Editing an antibody Fv against a Microcystis DUF4327 protein

The target was a DUF4327 domain-containing protein from Microcystis, possibly just one domain of it: MTKQAVAHPMVKFQRKASKWIDAKVVKPSDSIWKLALLYGDEWAYWKQELLDFGFSMQDPLSEVVAVEAWDEE

The starting Fv was: VH: QVQLKESGPGLVAPSQSLSITCTVSGFSLTDYSVHWVRQPPGKGLEWLGVIFISGYTAYNSALMSRLSINRDNSKSQVFLKLNSLQTDDTAIYYCARVGWLGESWSVYWGQGTLVTVSA VL: DIQMTQSPASLSASVGETVTITCRASENIKNRLAWYQHKQGKSPQLLVYNADNLEEGVPSRFSGSGSGTQFSLKINSLQPEDFGSYYCQHNFNGRRTFGGGTKLEIK

Computed backbone of the complex, before any changes:
């Protein structure tokens, strides 16, 4: 099974969201929309990735950070 | 003006490889994901895989050992490759742009291309 | 992969009847469920997204409902142009799975 050259984008998002939660910038119960201001210019990209992976902007951040495995390859 | 068009070989022998090109226009591959779907004659739709805006790929588990998806963003092309063809790989193959435009879900399909796997 | 179990596999109905097609997911997919119509010789056509949102241009006699693992597509007052195949598809977790399909025959 060939590994991809591109890292899974949701792993990157999850790590950053976890760091902001640990730093108390946002709460796990906050909606994903809350991150829009923190991302700034990058938000259009991440919004599309999140929607592609089945998240709603109203979903709580805890739903993203709770995912233990993104792929079943 | 969003358009997708599949281009494939038509007829291919078993054990060989299938290559299909999806040429897109009206959008950038860095902005929308592209999915591949097929339908064997007389059977249902089967999702094959996706290339996301990041370039990350995911595949139908039943086919992933034989299937790869690649793209060339500068040529606005997405490529499907399916190895070790069998006759039950005969199908109409579609590419589709899937994503959100504003708050709405949108799906644009190519017209499909028939690939027949026959000795 | 998340499995989608669609029923019935085929359905015959008369013009003017109301029919319901069901789809069950093997795990919670929230509202991430789409319904497609596929007529022979054409590309698939989106009818409903996110379980109950009707796509633009789709007649209001179509409606979707459900969440979690149980979903339905309802077609009121069946018309001759409604014959064809219907598929549910989840879009949860970045991957997709179609249901097995329902062939709707008018008659």
């Amino acid at each position: 099974m060939t590994k991809q050259a591109v890292a899974h984008p949701m792993v990157k998002f999850q790590r950053k969201a976890s760091k902001w939660i640990d730093a108390k910038v946002v709460k796990p119960s906050d909606s994903i929309w809350k991150l829009a201001l923190l991302y700034g210019d990058e938000w259009a990209y991440w919004k599309q990735e999140l929607l592609d992976f089945g998240f709603s902007m109203q979903d709580p951040l805890s739903e993203v950070v709770a995912v233990e495995a993104w792929d079943e390859e | 003006q969003v358009q997708l068009k599949e281009s494939g070989p038509g007829l291919v022998a078993p054990s060989q490889s299938l290559s299909i090109t999806c040429t897109v226009s009206g959008f950038s591959l860095t902005d929308y994901s592209v999915h591949w779907v097929r339908q064997p004659p007389g059977k249902g739709l089967e999702w094959l895989g996706v290339i996301f805006i990041s370039g990350y790929t995911a595949y139908n588990s039943a086919l992933m050992s034989r299937l790869s998806i690649n793209r060339d963003n500068s040529k606005s092309q997405v490529f499907l490759k399916l190895n070790s063809l069998q006759t039950d790989d005969t199908a109409i193959y579609y590419c589709a742009r899937v994503g959100w435009l504003g708050e709405s879900w949108s799906v644009y399909w190519g017209q499909g291309t028939l690939v027949t796997v026959s000795a | 992969d998340i499995q989608m179990t669609q029923s019935p596999a085929s359905l015959s109905a008369s013009v003017g009847e109301t029919v319901t097609i069901t789809c069950r997911a093997s795990e919670n997919i929230k509202n991430r469920l789409a319904w497609y119509q596929h007529k022979q010789g054409k590309s698939p056509q989106l009818l409903v997204y996110n379980a109950d949102n009707l796509e633009e241009g789709v007649p209001s006699r179509f409606s979707g409902s459900g969440s979690g693992t149980q979903f339905s597509l309802k077609i009121n007052s069946l018309q001759p142009e409604d014959f064809g195949s219907y598929y549910c598809q989840h879009n949860f977790n970045g991957r997709r799975t179609f249901g097995g399909g329902t062939k709707l025959e008018i008659k």

The site centered on an acidic helix, Tyr45 to Phe53. The heavy chain met this helix and the target's N-terminal stretch, while the light chain reached Gly54, Phe55, Asp59 and Glu63. Antibody residues carry H: or L:, target residues have no prefix, and numbering is sequential along each chain. All structures and outcomes came from computed predictions, not measurements.

Trial 1 was H:I53Y in CDR-H2, where the isoleucine rested against Tyr45 and Glu49. Modeling suggested that the Fv lost much of its affinity. The variant could not be placed reliably, perhaps because the ring was too bulky to fit against the helix.

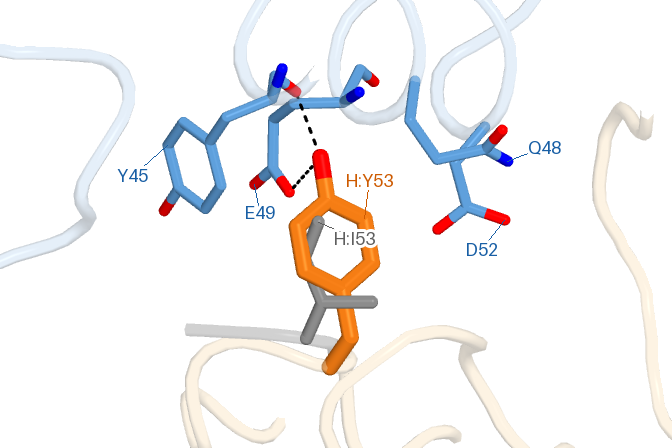
H:I53Y near Tyr45, Gln48, Glu49 and Asp52, with the old side chain gray, the new one orange and target residues blue. The close-ups each come from a single predicted structure, whose polar contacts are dashed; the text counts only contacts that most of the models share.

Trial 2 was H:T57A + H:W100I + H:L101I + L:E55A. H:Thr57 hydrogen-bonded to Gln4, and H:Trp100 in CDR-H3 touched Leu51 and bonded to Gln48 through its backbone. The other two had no steady contact. Predicted binding versus the starting design: stronger, making this the current lead. H:Ala57 and H:Ile100 kept the backbone bonds, the isoleucine still met Leu51, and L:Gly94 gained a backbone bond with Phe53. The threonine and tryptophan side chains seemed dispensable, though no single edit could be credited.

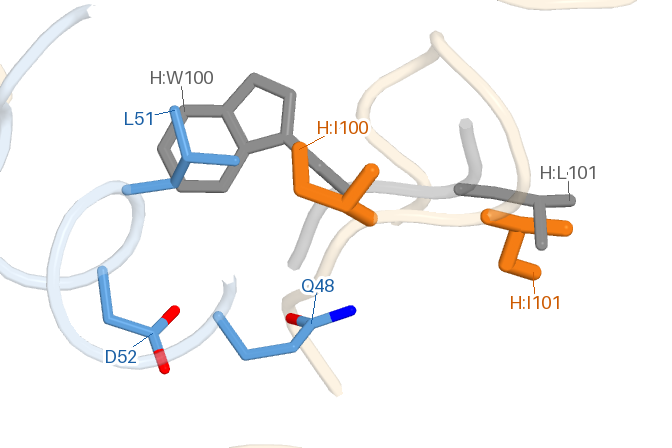
H:W100I + H:L101I with target Gln48, Leu51 and Asp52.

Trial 3 was H:G55Q, at a CDR-H2 glycine that grazed Gln4 and Val6. The variant was expected to bind less avidly than the current lead. Glutamine added no real contact, and the L:Gly94 bond to Phe53 disappeared. The loop may have needed glycine's backbone freedom.

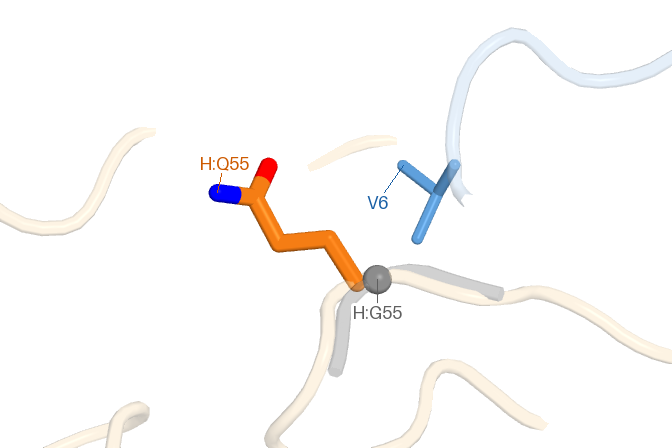
H:G55Q beside target Val6.

Trial 4 was L:F92K in CDR-L3, where the ring only brushed Phe53. Modeling suggested a gain in affinity, and this became the current lead. The lysine had no steady partner, but L:Asn91 gained a hydrogen bond to the Asp52 backbone. Trading an underused hydrophobic ring for a positive charge plausibly suited this acidic target.

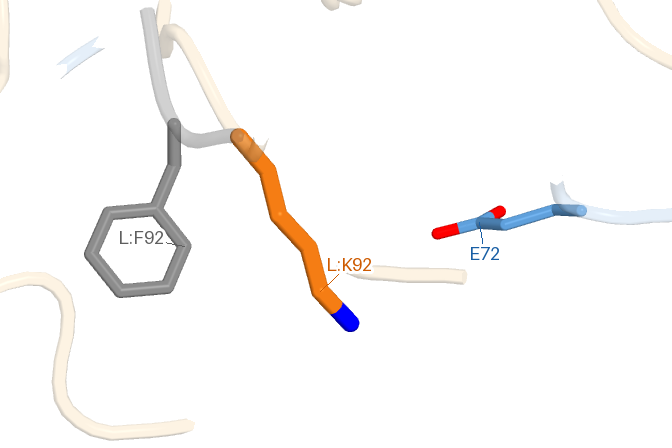
L:F92K with target Glu72.

Trial 5 was H:Y56D + L:N93S. H:Tyr56 lay across Gln4, Val6, His8 and Pro9 and hydrogen-bonded to Asp71, while L:Asn93 touched Trp70 and shared a backbone bond with Phe53. Predicted binding versus the current lead: far weaker. No dependable pose emerged. Aspartate probably sacrificed the ring's broad packing and put like charge near Asp71, although the serine may have contributed.

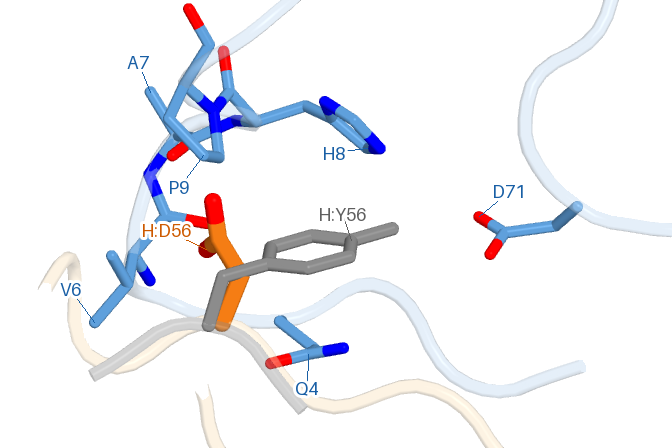
H:Y56D laid onto the earlier design's pose, with target Gln4, Val6, Ala7, His8, Pro9 and Asp71.

Trial 6 was H:I53N + L:R32S. The isoleucine contacted Tyr45 and Glu49, and L:Arg32 in CDR-L1 lay against Gly54 and Phe55, bonded to the Gly54 backbone and formed a salt bridge with Asp59. The variant was expected to bind far less avidly than the current lead. Its placement was uncertain, possibly because each chain had lost an anchor.

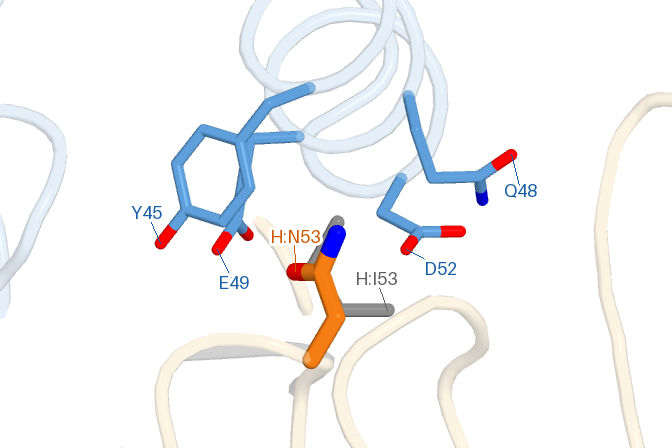
H:I53N with target Tyr45, Gln48, Glu49 and Asp52.

Trial 7 was L:N91F, replacing the CDR-L3 asparagine bonded to the Asp52 backbone. Modeling suggested that affinity was about unchanged, and the current lead stayed. The ring settled against Gly54, and L:Lys30 against Glu63, so new packing may have offset the missing hydrogen bond.

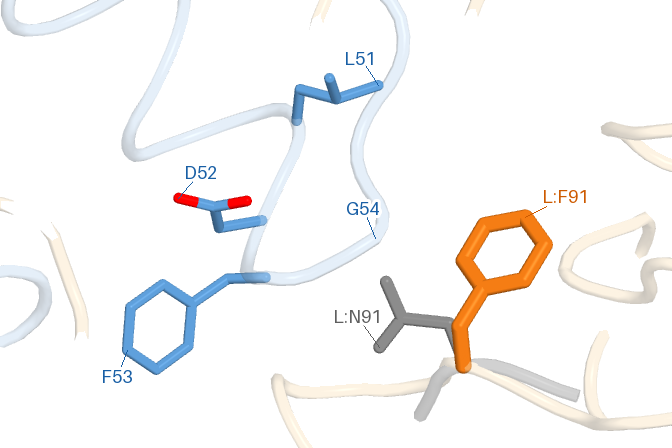
L:N91F with target Leu51, Asp52, Phe53 and Gly54.

Trial 8 was H:F52Y + H:S54G + H:I100L + L:K30E. H:Phe52 contacted Asp52 and Phe53, H:Ser54 touched Pro9 and bonded to Glu49, H:Ile100 held Gln48 and Leu51, and L:Lys30 paired with Asp59 and Glu63. Computed binding versus the current lead: far weaker. Tyrosine kept the ring contacts and leucine still met Leu51, but the hydrogen bonds to Glu49 and Gln48 vanished, as did that of L:Asn91. L:Glu30 sat near Glu63, making repulsion one likely cause among several.

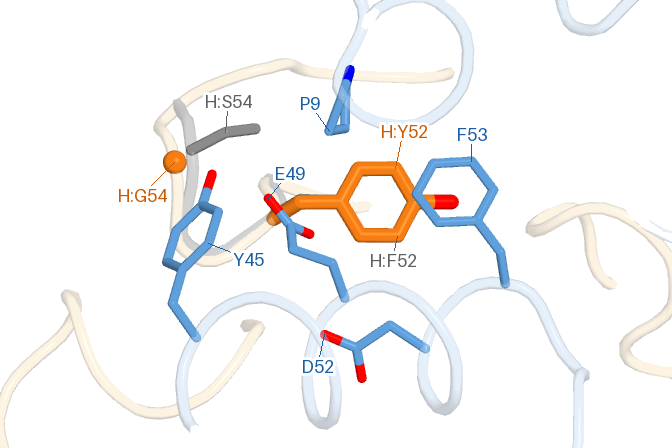
H:F52Y + H:S54G with target Pro9, Tyr45, Glu49, Asp52 and Phe53.

Trial 9 was H:I53M + H:Y56F + H:Y59S + L:N93E. H:Ile53 sat on the helix, H:Tyr56 on the N-terminal stretch and Asp71, and L:Asn93 on Phe53 and Trp70; H:Tyr59 had no steady partner. The variant was expected to bind less avidly than the current lead. Methionine additionally reached Gln48, and phenylalanine kept the packing but not the Asp71 bond. The Trp70 contact and an H:Ser54 bond to Glu49 also went. These losses, or the added negative charge, may have outweighed new contacts elsewhere.

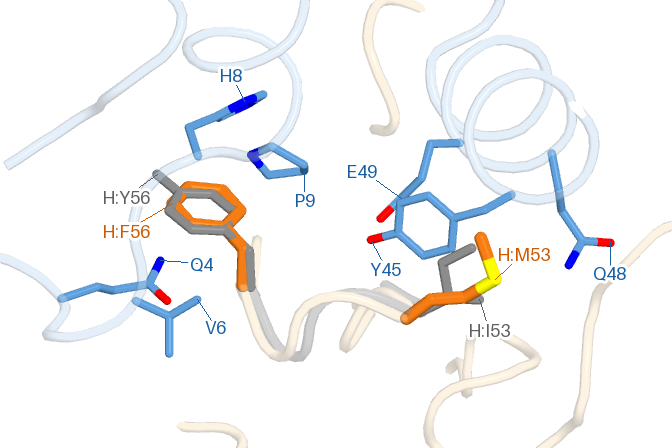
H:Y56F + H:I53M with target Gln4, Val6, His8, Pro9, Tyr45, Gln48 and Glu49.

Trial 10 was L:K30L + L:R96H. The lysine formed salt bridges with Asp59 and Glu63, and the arginine bonded to the Asp52 backbone. Modeling suggested a large loss of affinity. Histidine preserved that bond, but leucine only skimmed Glu63, and L:Asn91 let go of Asp52. Losing the charge pairing was a likely cause, though it was not tested alone.

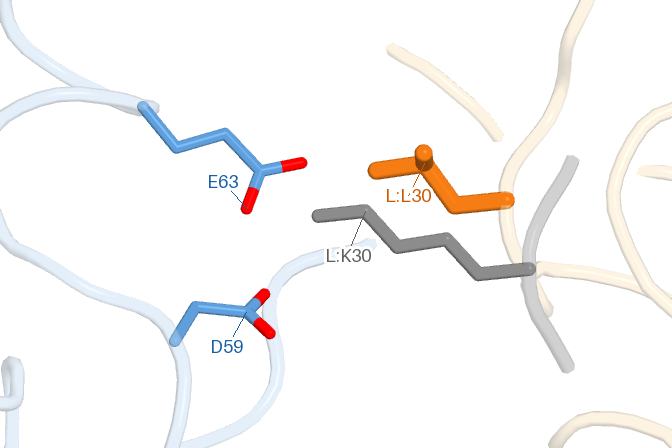
L:K30L with target Asp59 and Glu63.

Trial 11 was H:S33T + L:N91K. H:Ser33 in CDR-H1 lightly touched Asp52, whose backbone bonded to L:Asn91. Predicted binding versus the current lead: far weaker. Threonine pressed against Asp52, lysine traded the hydrogen bond for contact with Gly54, and H:Ile100 lost its Gln48 bond. Since phenylalanine had made the same trade without evident cost, crowding around the helix or a poorly accommodated charge seemed likelier explanations.

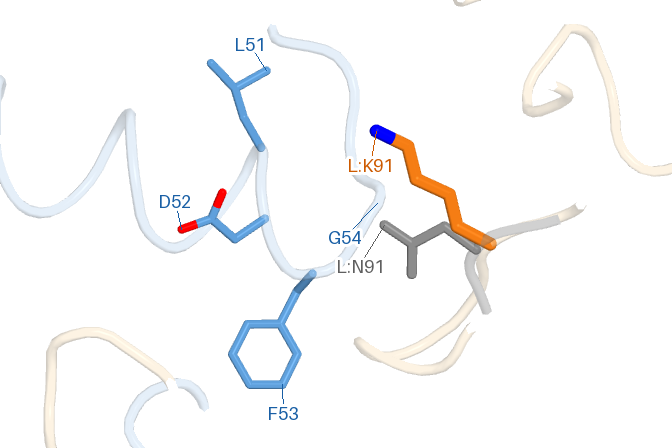
L:N91K with target Leu51, Asp52, Phe53 and Gly54.

Trial 12 was L:R95G, at a CDR-L3 arginine in marginal contact with Trp70 and Asp71. The variant was expected to bind less avidly than the current lead. Glycine grazed Asp71 and Glu72, and H:Ala58 and L:Asn93 picked up Asp71, but the L:Asn91 bond was lost. Removing a positive charge beside the acidic tail, or loosening the loop, could explain the result.

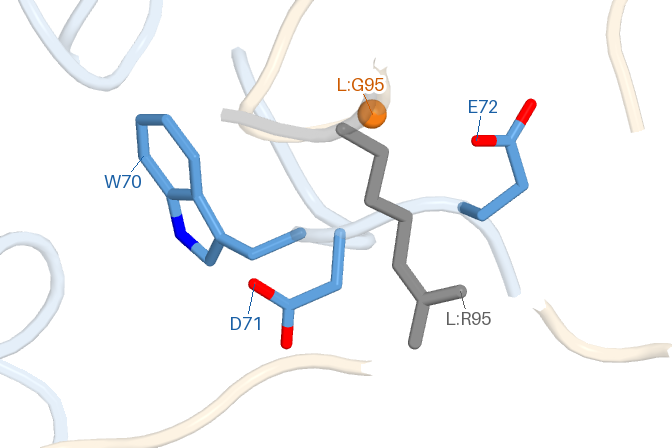
L:R95G with target Trp70, Asp71 and Glu72.

Trial 13 was H:W105M + L:N93L. The CDR-H3 tryptophan leaned on Leu51, and the asparagine touched Trp70 and shared a backbone bond with Phe53. Modeling suggested that the Fv gained affinity, and it became the current lead. Methionine made no steady contact. Leucine gave up the backbone bond but nestled among Phe55, Val67 and Trp70, and L:Arg95 bonded to the Trp70 backbone. Covering that hydrophobic patch plausibly helped, though the edits were not separated.

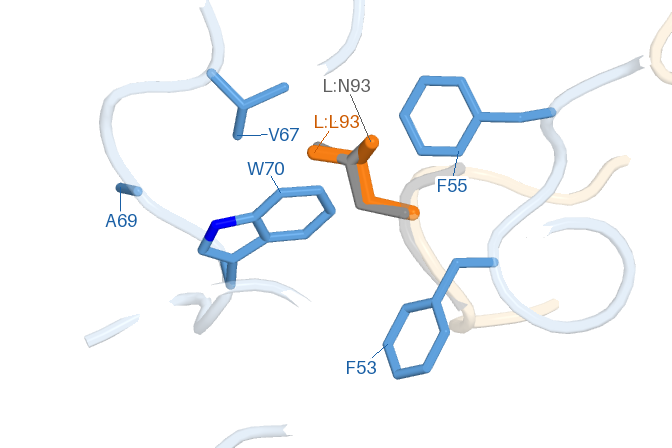
L:N93L with target Phe53, Phe55, Val67, Ala69 and Trp70.

Trial 14 was H:F52L + H:I53R + H:Y56S + L:N91I. The three CDR-H2 residues covered the helix, the N-terminal stretch and Asp71, and L:Asn91 bonded to Asp52. Predicted binding versus the current lead: far weaker. No trustworthy pose was available to explain it, but removing both rings and the isoleucine probably dismantled the loop's packing surface.

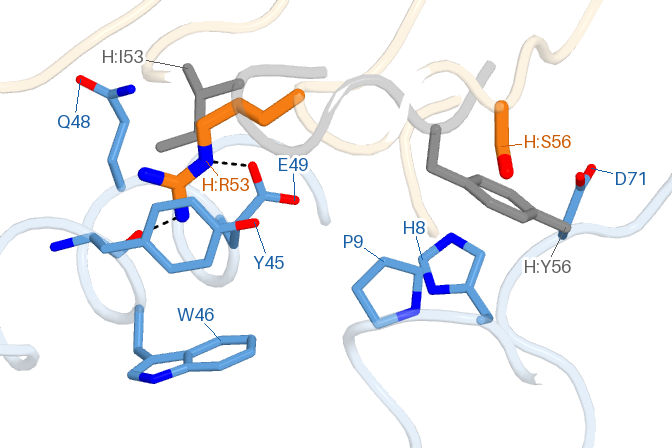
H:Y56S + H:I53R with target His8, Pro9, Tyr45, Trp46, Gln48, Glu49 and Asp71.

Trial 15 was H:I53G + L:R95K. The isoleucine lay on Tyr45 and Glu49, while the arginine bonded to the Trp70 backbone and formed a salt bridge with Asp71. The variant was expected to bind far less avidly than the current lead. Glycine scarcely reached Glu49, and lysine only brushed Glu72. Both changes may have hurt, and charge alone did not preserve the arginine's contacts.

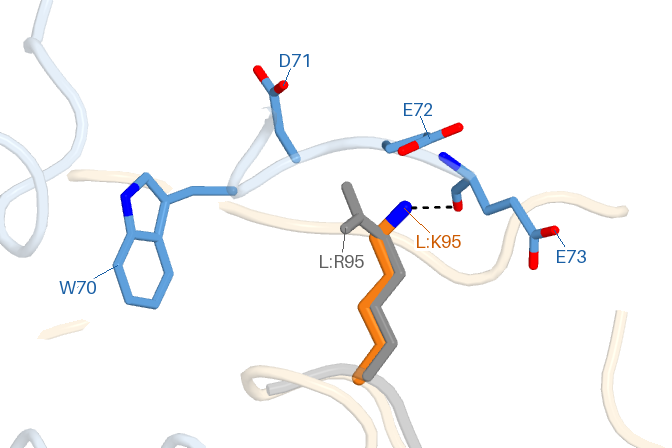
L:R95K with target Trp70, Asp71, Glu72 and Glu73.

The best design came from trial 13 and carried H:T57A + H:W100I + H:L101I + H:W105M + L:E55A + L:F92K + L:N93L. It was predicted to bind far better than the start, with a confidently modeled interface.

Its sequence was: VH: QVQLKESGPGLVAPSQSLSITCTVSGFSLTDYSVHWVRQPPGKGLEWLGVIFISGYAAYNSALMSRLSINRDNSKSQVFLKLNSLQTDDTAIYYCARVGIIGESMSVYWGQGTLVTVSA VL: DIQMTQSPASLSASVGETVTITCRASENIKNRLAWYQHKQGKSPQLLVYNADNLAEGVPSRFSGSGSGTQFSLKINSLQPEDFGSYYCQHNKLGRRTFGGGTKLEIK

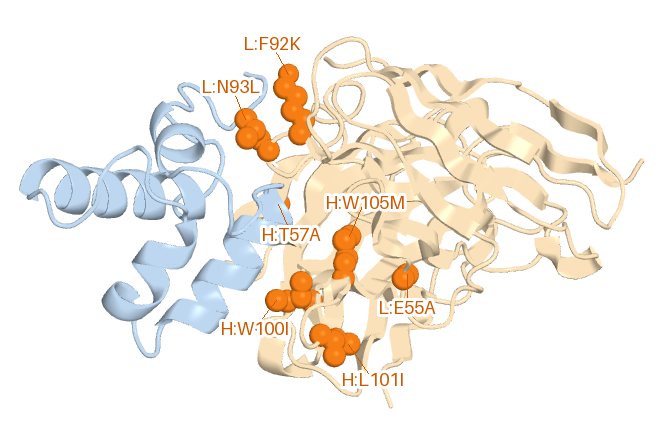
The final complex, with the target pale blue, the Fv pale orange and side chains that differ from the start as orange spheres.

On the heavy chain, the predictions favored keeping the CDR-H2 surface: aromatic H:Phe52 on Asp52 and Phe53, branched hydrophobic H:Ile53 on Tyr45 and Glu49, small polar H:Ser54 bonded to Glu49, and H:Tyr56 linking the N-terminal stretch to Asp71. Glycine was preferred to glutamine at H:55, while H:57 and H:100 kept their backbone bonds with alanine and isoleucine.

On the light chain, they favored positive side chains facing acidic ones, with L:Lys30 and L:Arg32 at Asp59 and Glu63, and L:Arg95 at Asp71. The best model also had hydrophobic L:Leu93 against Phe55, Val67 and Trp70, and hydrogen bonds from L:Asn91 and L:Arg96 to the Asp52 backbone, although phenylalanine was tolerated at L:91. The predictions argued against replacing H:Ile53, removing the H:Tyr56 ring, giving up salt bridges or adding acidic residues to the interface, with the caveat that much of this evidence came from combined edits.